Engineer: What is the target, and where is the site?

Analyst: It is 4a-hydroxytetrahydrobiopterin dehydratase from Methanomicrobiales. The site spans several helices and the loops near its N-terminus. All structures and outcomes here are computed, not measured, with each effect coming from a comparison of predicted interfaces.

Engineer: The target sequence is MELASMTCTPNIEGISPLTRKEVFDLRHEVAGWSLADGRLTRRFALKSFQECLDFIGEIAGLAAQQGHFPDIAITEQRYVEIAWYSYACGGLTLNDFIMAAKINSRAFTRSGMQI

The starting binder, a nanobody, is QVQLQESGGGLVQAGGSLTLSCAVSGLTFSTRAMGWFRQAPGKEREFVAAISAKGSTTYYTDSVKGRFTISRDNAKNTVFLQMNSLKPEDTAVYYCAARKDDSLVFPWRPSSYAYWGQGTQVTVSS

Computed backbone of the complex, before any changes:
Amino acid sequence: MELASMTCTPNIEGISPLTRKEVFDLRHEVAGWSLADGRLTRRFALKSFQECLDFIGEIAGLAAQQGHFPDIAITEQRYVEIAWYSYACGGLTLNDFIMAAKINSRAFTRSGMQI
Amino acid sequence: QVQLQESGGGLVQAGGSLTLSCAVSGLTFSTRAMGWFRQAPGKEREFVAAISAKGSTTYYTDSVKGRFTISRDNAKNTVFLQMNSLKPEDTAVYYCAARKDDSLVFPWRPSSYAYWGQGTQVTVSS
Repeated sequence: MELASMTCTPNIEGISPLTRKEVFDLRHEVAGWSLADGRLTRRFALKSFQECLDFIGEIAGLAAQQGHFPDIAITEQRYVEIAWYSYACGGLTLNDFIMAAKINSRAFTRSGMQI
Repeated sequence: QVQLQESGGGLVQAGGSLTLSCAVSGLTFSTRAMGWFRQAPGKEREFVAAISAKGSTTYYTDSVKGRFTISRDNAKNTVFLQMNSLKPEDTAVYYCAARKDDSLVFPWRPSSYAYWGQGTQVTVSS
């Protein structure tokens, strides 16, 4: 997937957020992600709390490599909720969609065992 | 009439460097986002890099991150691709492309670009 192969751009504080139309058009590139409260969100079901931690560790590694970080929560002991948002510019940017696509395209060992 | 003319391609050994240039005429260059694509034999044309009209925002494909730099000179209507630490897998015909405006939505899709150059061959030997 070409979007998943893109590198996040650094220094986004001067970038305008994507418009509503642009966000709507881009959502088709990231299957399984939803738009909620201006965030690009997805909930992942894992087999255990430990698998949630392992999955988050893999996401943290990817985020560090790309320099773009999500909001993350573990809920109900076995769900990881991920939300992408570009706080530096107050909206969604292509970086948020790049990260969602990278998560979709990667064979995360533990996430592939659930759904 | 719109013309995009790439230059600077050639044969180089692995680890070497090349600078590609793309001279643009027949359109208002300074208001348009630009991109570089490449096509290896038997493969689809793939995205390499894109740059906003003002040059302030860039995107790259992961395989060239840290090795390639896209830039532009709006006074000379020229977009550049500096290619360092070249690898044999960088061998391809490189194309520059222009968008209709300064938008960088779907920068990886060839269909989001309105005008294309004829391409310049880059060959990286081991």

Numbering runs sequentially along each chain, not by an antibody scheme. How do they meet?

Analyst: The binder's CDR3 rests on the target's helices, while CDR2 and the framework run along the target from Ser5 to Thr9. Framework Asp62 also forms a salt bridge with target Lys102.

Engineer: With that as the working design, what does Val105Met + Trp108Val do?

Analyst: It is predicted to weaken binding greatly. In CDR3, Val105 lies against target Glu22 and Leu26, and Trp108 covers target Glu2, Leu3, Met6 and Glu29. The variant has no reliable pose. Losing the broad ring may be responsible, but the mutations are not separated.

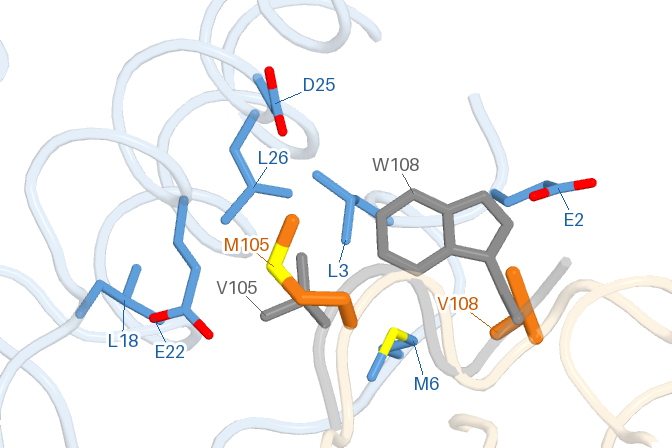
Val105Met + Trp108Val near target Leu3, Met6, Glu22 and Leu26, with old side chains gray, new ones orange and target residues blue. The close-ups each come from a single predicted structure, whose polar contacts are dashed; the text counts only contacts that most of the models share.

Engineer: And Tyr59Val + Trp108Tyr?

Analyst: The calculation strongly disfavors it, and the binder cannot be placed with confidence. Tyr59, in CDR2, reaches target Met6, Thr9, Leu94 and Ile98, a span valine probably cannot cover. The ring at 108 also shrinks, so the cause is uncertain.

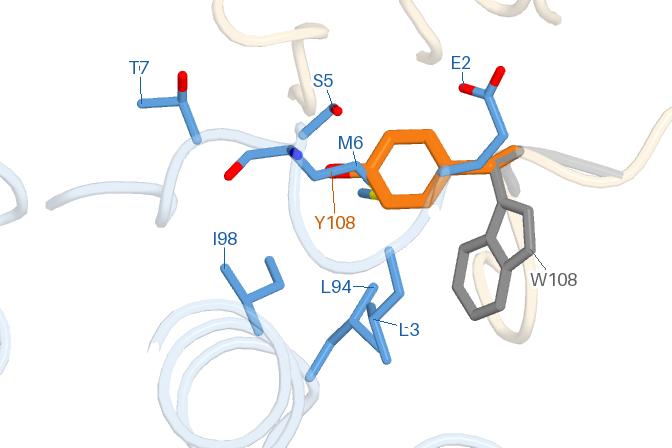
Trp108Tyr laid onto the earlier pose, near target Glu2, Leu3 and Met6.

Engineer: What about Thr57Arg + Pro107Phe?

Analyst: It is far inferior by the score. Thr57 in CDR2 only grazes target Thr9 and Ile15, while Pro107 in CDR3 sits on target Met6 and Leu94. Both replacements are bulkier and one adds charge, but without a dependable pose, neither can be singled out.

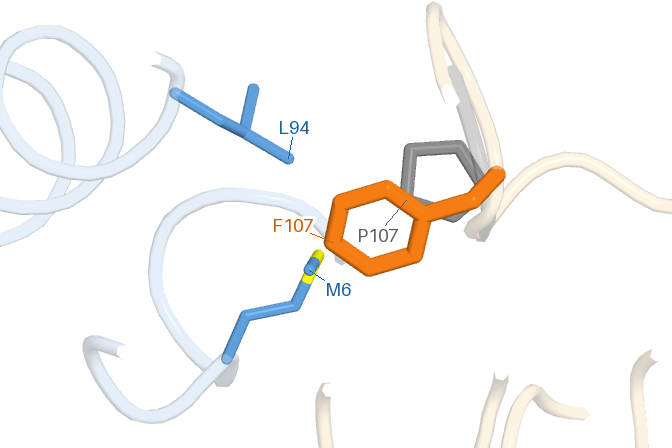
Pro107Phe laid onto the earlier pose, beside target Met6 and Leu94.

Engineer: How does Trp108Ser + Arg109Ala fare?

Analyst: It is predicted to bind much more weakly, and no convincing pose emerges. These small side chains remove both the ring over target Leu3 and Met6 and the charge that pairs Arg109 with target Glu29.

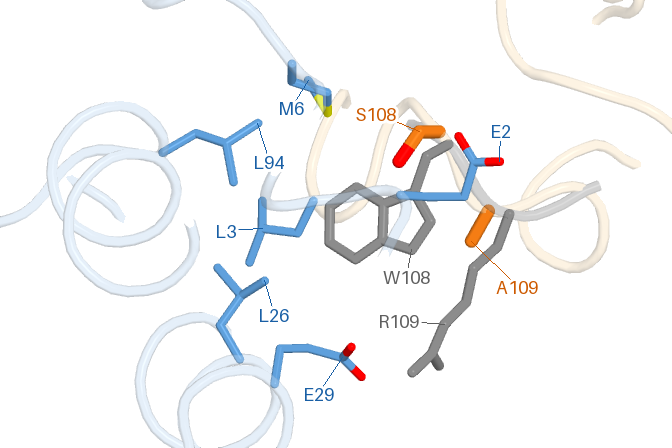
Trp108Ser + Arg109Ala laid onto the earlier pose, near target Leu3, Met6 and Glu29.

Engineer: And Thr57Ile + Trp108Tyr?

Analyst: This is predicted to strengthen binding and becomes the working design. Ile57 packs against target Ile15, a nonpolar match where threonine hardly reached. Tyr108 keeps target Glu2, Leu3 and Met6 but no longer lies against Glu29. The credit cannot be divided, though tyrosine's acceptance here casts suspicion on Tyr59Val in the earlier pair.

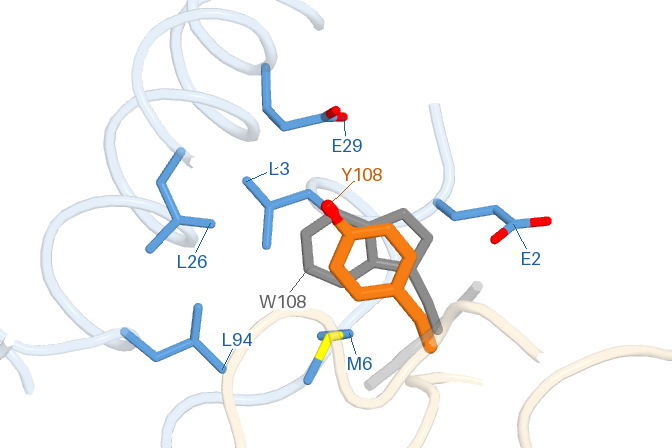
Trp108Tyr near target Glu2, Leu3, Met6 and Glu29.

Engineer: From there, what does Leu104Phe + Tyr108Leu do?

Analyst: It is heavily disfavored by the calculation, with no trustworthy pose. Leu104 in CDR3 only brushes target Leu94. Phenylalanine might crowd that spot, or leucine at 108 may poorly replace a flat ring over target Leu3 and Met6.

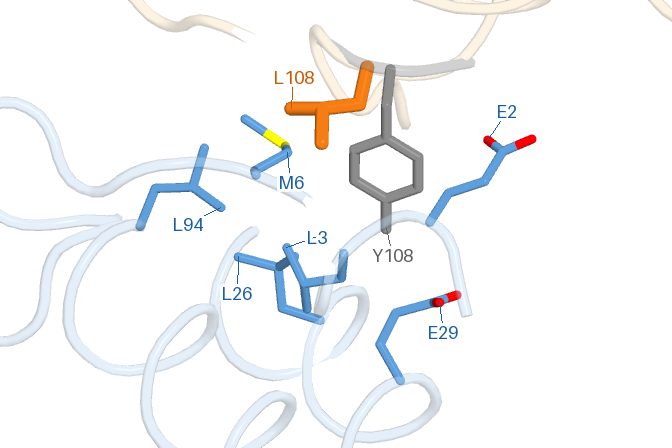
Tyr108Leu laid onto the earlier pose, near target Glu2, Leu3 and Met6.

Engineer: What about Ser56Tyr + Ile57Glu?

Analyst: That is predicted to weaken binding. Ser56 skims target Asn11, and the larger tyrosine still only skims Asn11 and Thr9. Glu57 stays against target Ile15, but a charge beside that nonpolar side chain is plausibly a poorer match.

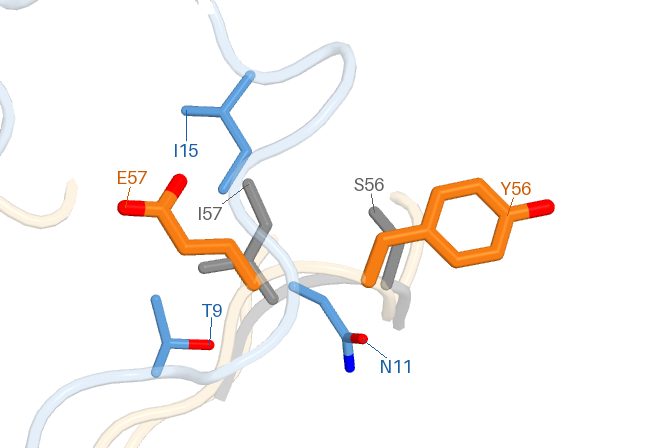
Ser56Tyr + Ile57Glu near target Thr9, Asn11 and Ile15.

Engineer: And Tyr59His alone?

Analyst: It is predicted to bind far more weakly, and its placement becomes uncertain. Here the loss belongs to one position. Histidine is smaller and more polar, so it probably serves the nonpolar patch of target Met6, Leu94 and Ile98 less well.

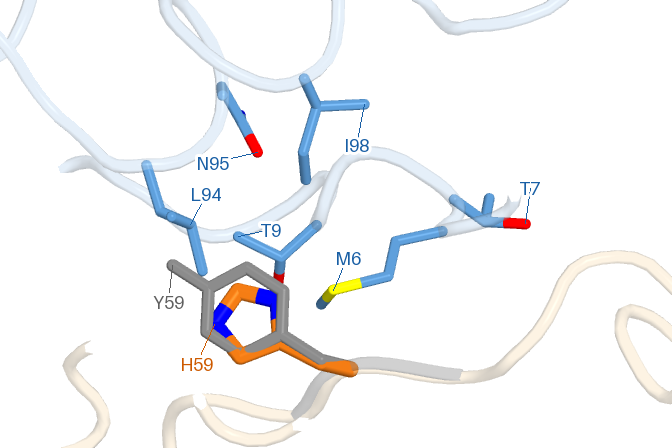
Tyr59His laid onto the earlier pose, near target Met6, Thr9, Leu94 and Ile98.

Engineer: How about Thr58Ala + Arg109Glu?

Analyst: It is about level by the score, so the working design stays. Position 58 hydrogen-bonds to target Thr9 through its backbone, which alanine preserves. Glu109 loses the salt bridge to target Glu29 and finds no lasting partner, suggesting that the bridge is dispensable here.

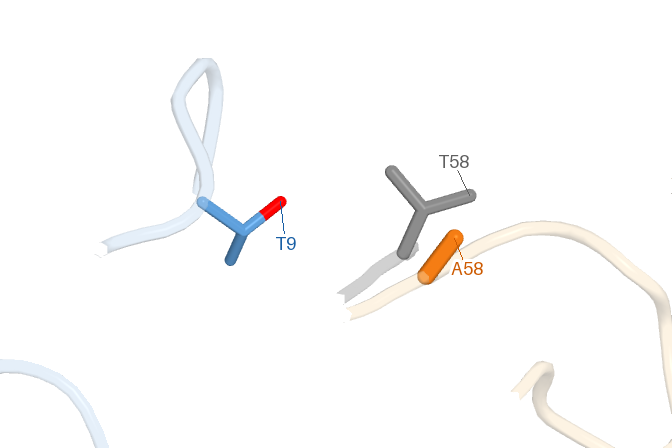
Thr58Ala beside target Thr9.

Engineer: And Ile57Val + Phe106Ile?

Analyst: Predicted binding is essentially unchanged, and neither is kept. Val57 still meets target Ile15. Phe106 in CDR3 lies across target Asp25, Leu26 and Glu29, whereas isoleucine just grazes Leu26. The contacts do not explain why that costs so little.

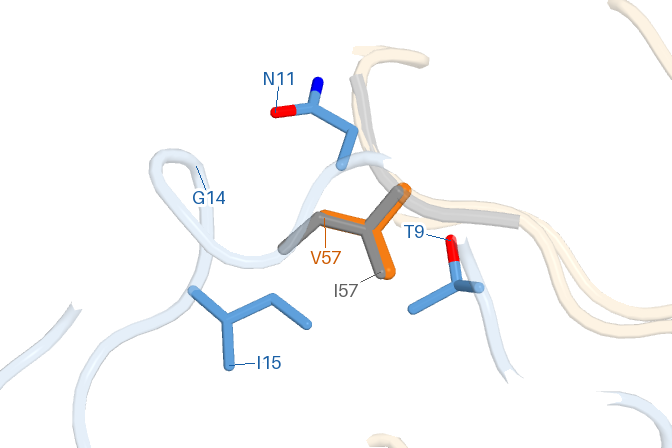
Ile57Val near target Thr9, Asn11, Gly14 and Ile15.

Engineer: What does Tyr59Phe + Pro107Tyr do?

Analyst: It is far inferior by the score and yields no reliable pose. Both positions face target Met6 and Leu94. Position 59 loses a hydroxyl while 107 gains an aromatic ring bearing one, and either could upset the fit.

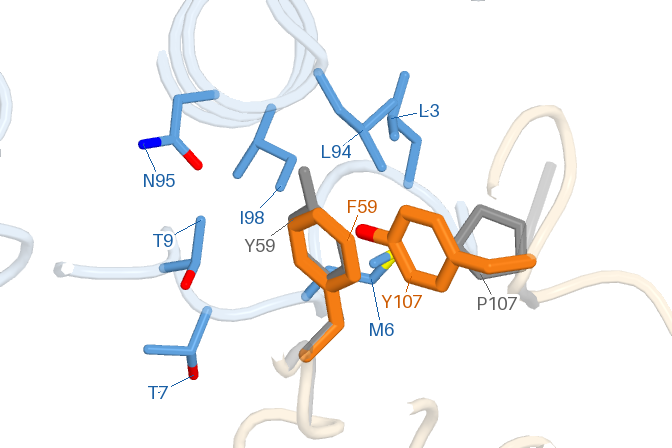
Tyr59Phe + Pro107Tyr laid onto the earlier pose, near target Met6, Leu94 and Ile98.

Engineer: And Gly55Glu + Arg109Lys?

Analyst: The calculation favors it, making it the working design. Gly55 in CDR2 has no persistent contact, but glutamate reaches target Ile15 and hydrogen-bonds to the backbone of target Ser16. Lys109 retains the bridge to target Glu29. The new contacts point to Glu55, though it is not tested alone.

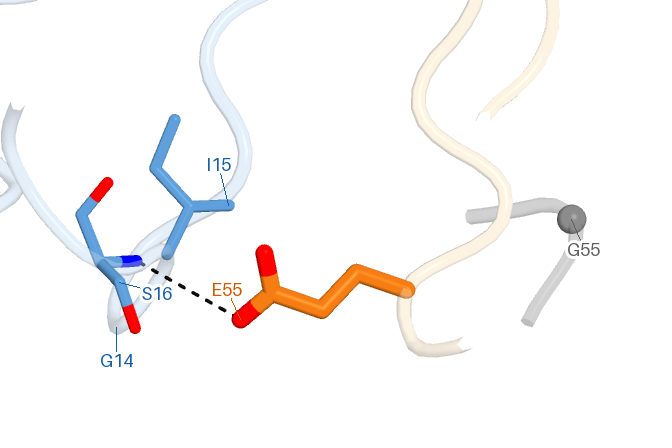
Gly55Glu near target Gly14, Ile15 and Ser16, with the old binder laid onto the new pose.

Engineer: What about Asp101Glu?

Analyst: The calculation is about indifferent, and Asp101 stays. Neither acid at this CDR3 position makes lasting contact with the target.

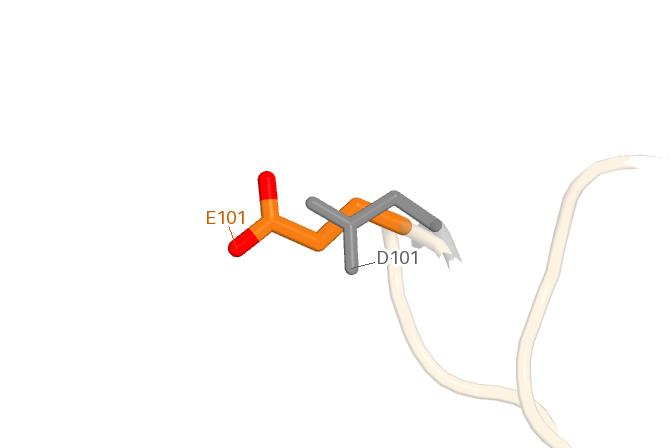
Asp101Glu, with no target residue close enough to be drawn.

Engineer: And Glu55Leu + Val105Lys?

Analyst: It is predicted to bind about as tightly and is not adopted. Leu55 keeps target Ile15 but loses the hydrogen bond to Ser16. Lys105 keeps target Glu22, leaves Leu26 and forms a salt bridge with Asp25. The gains and losses may cancel.

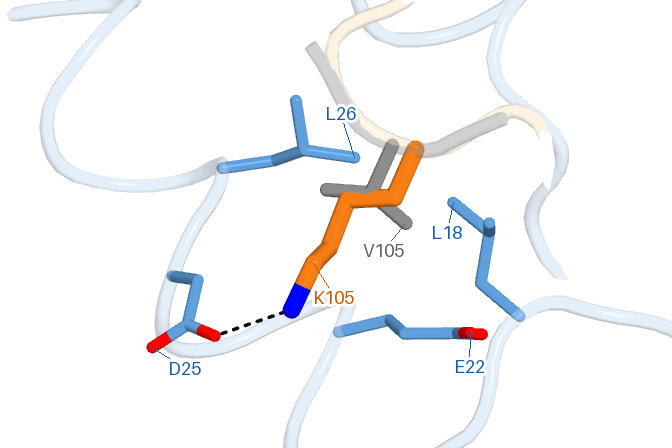
Val105Lys near target Leu18, Glu22, Asp25 and Leu26.

Engineer: What does Pro107Phe do alone?

Analyst: It is predicted to strengthen binding greatly and enters the working design. Like proline, phenylalanine contacts target Met6 and Leu94, but its larger nonpolar surface probably fills the space better. Target Met6 loses the binder's Tyr59 and gains its Thr61 and Asp62, while framework Glu46 picks up target Met1. The earlier loss with this mutation may therefore reflect Thr57Arg or the different background.

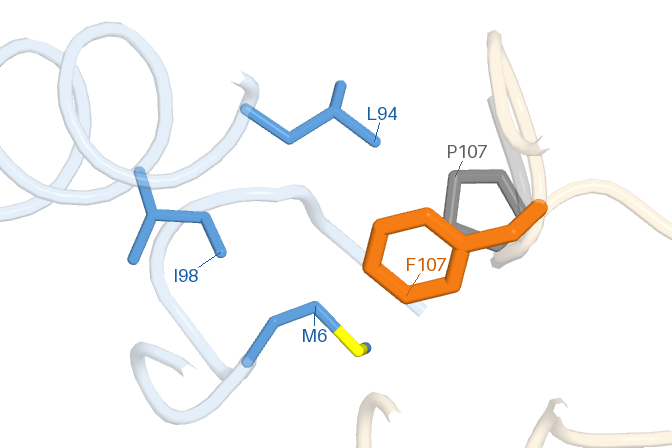
Pro107Phe near target Met6, Leu94 and Ile98.

Engineer: And Leu104Lys?

Analyst: It is predicted to bind more weakly. Leucine only brushes target Leu94, whereas lysine hydrogen-bonds to the backbone of target Ser16, packs against Leu18 and Glu22, and bonds to Glu22 through its own backbone. However, the binder's Tyr59 loses target Thr9 and Ile98, and its Thr61 loses Met6. The new contacts seem to come at the expense of more valuable packing.

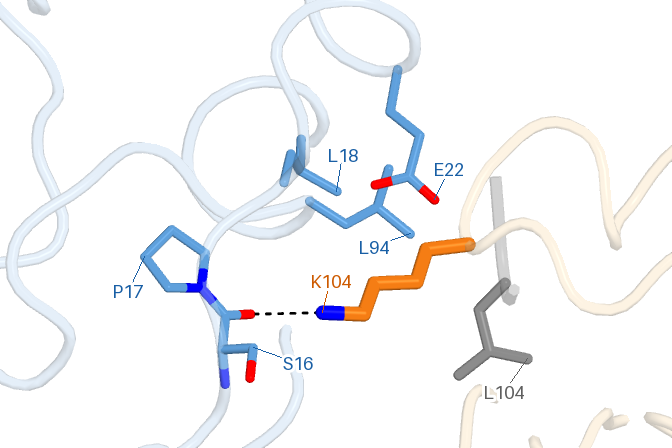
Leu104Lys near target Ser16, Leu18, Glu22 and Leu94.

Engineer: Which design is best overall?

Analyst: The one carrying Gly55Glu + Thr57Ile + Pro107Phe + Trp108Tyr + Arg109Lys. It is far superior to the start by the score, with a confidently predicted interface in which Tyr108 also hydrogen-bonds to target Glu29.

Its sequence is QVQLQESGGGLVQAGGSLTLSCAVSGLTFSTRAMGWFRQAPGKEREFVAAISAKESITYYTDSVKGRFTISRDNAKNTVFLQMNSLKPEDTAVYYCAARKDDSLVFFYKPSSYAYWGQGTQVTVSS

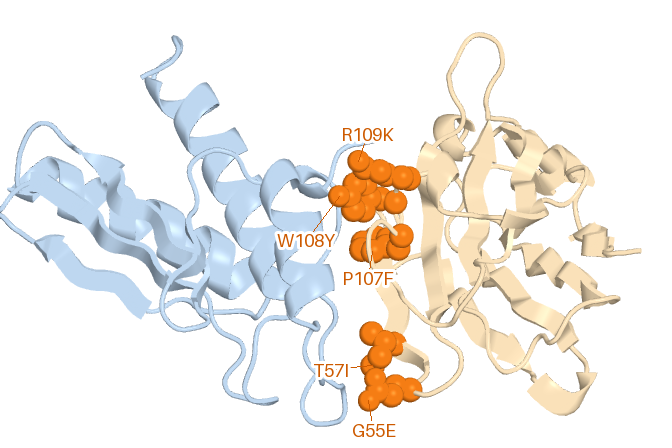
The final complex, target pale blue and binder pale orange, with side chains that differ from the start as orange spheres.

Engineer: So what does this target want from a binder?

Analyst: The predictions favor aromatic side chains over its Leu3, Met6, Leu94 and Ile98: tyrosine at binder position 59, phenylalanine at 107, and tyrosine or tryptophan at 108. Target Ile15 appears to suit a branched nonpolar residue at 57 and a side chain at 55 long enough to reach it. The binder's 58, 60 and 62 supply backbone hydrogen bonds along the target's Ser5 to Thr9, and Asp62 pairs with target Lys102.

Binder positions 105, 106 and 109, facing the target's acidic helix, look more tolerant, though that evidence comes from paired mutations. The predictions argue against replacing Tyr59, removing the ring at 108, placing charge at 57, or adding contacts, as Lys104 does, that cost the central packing.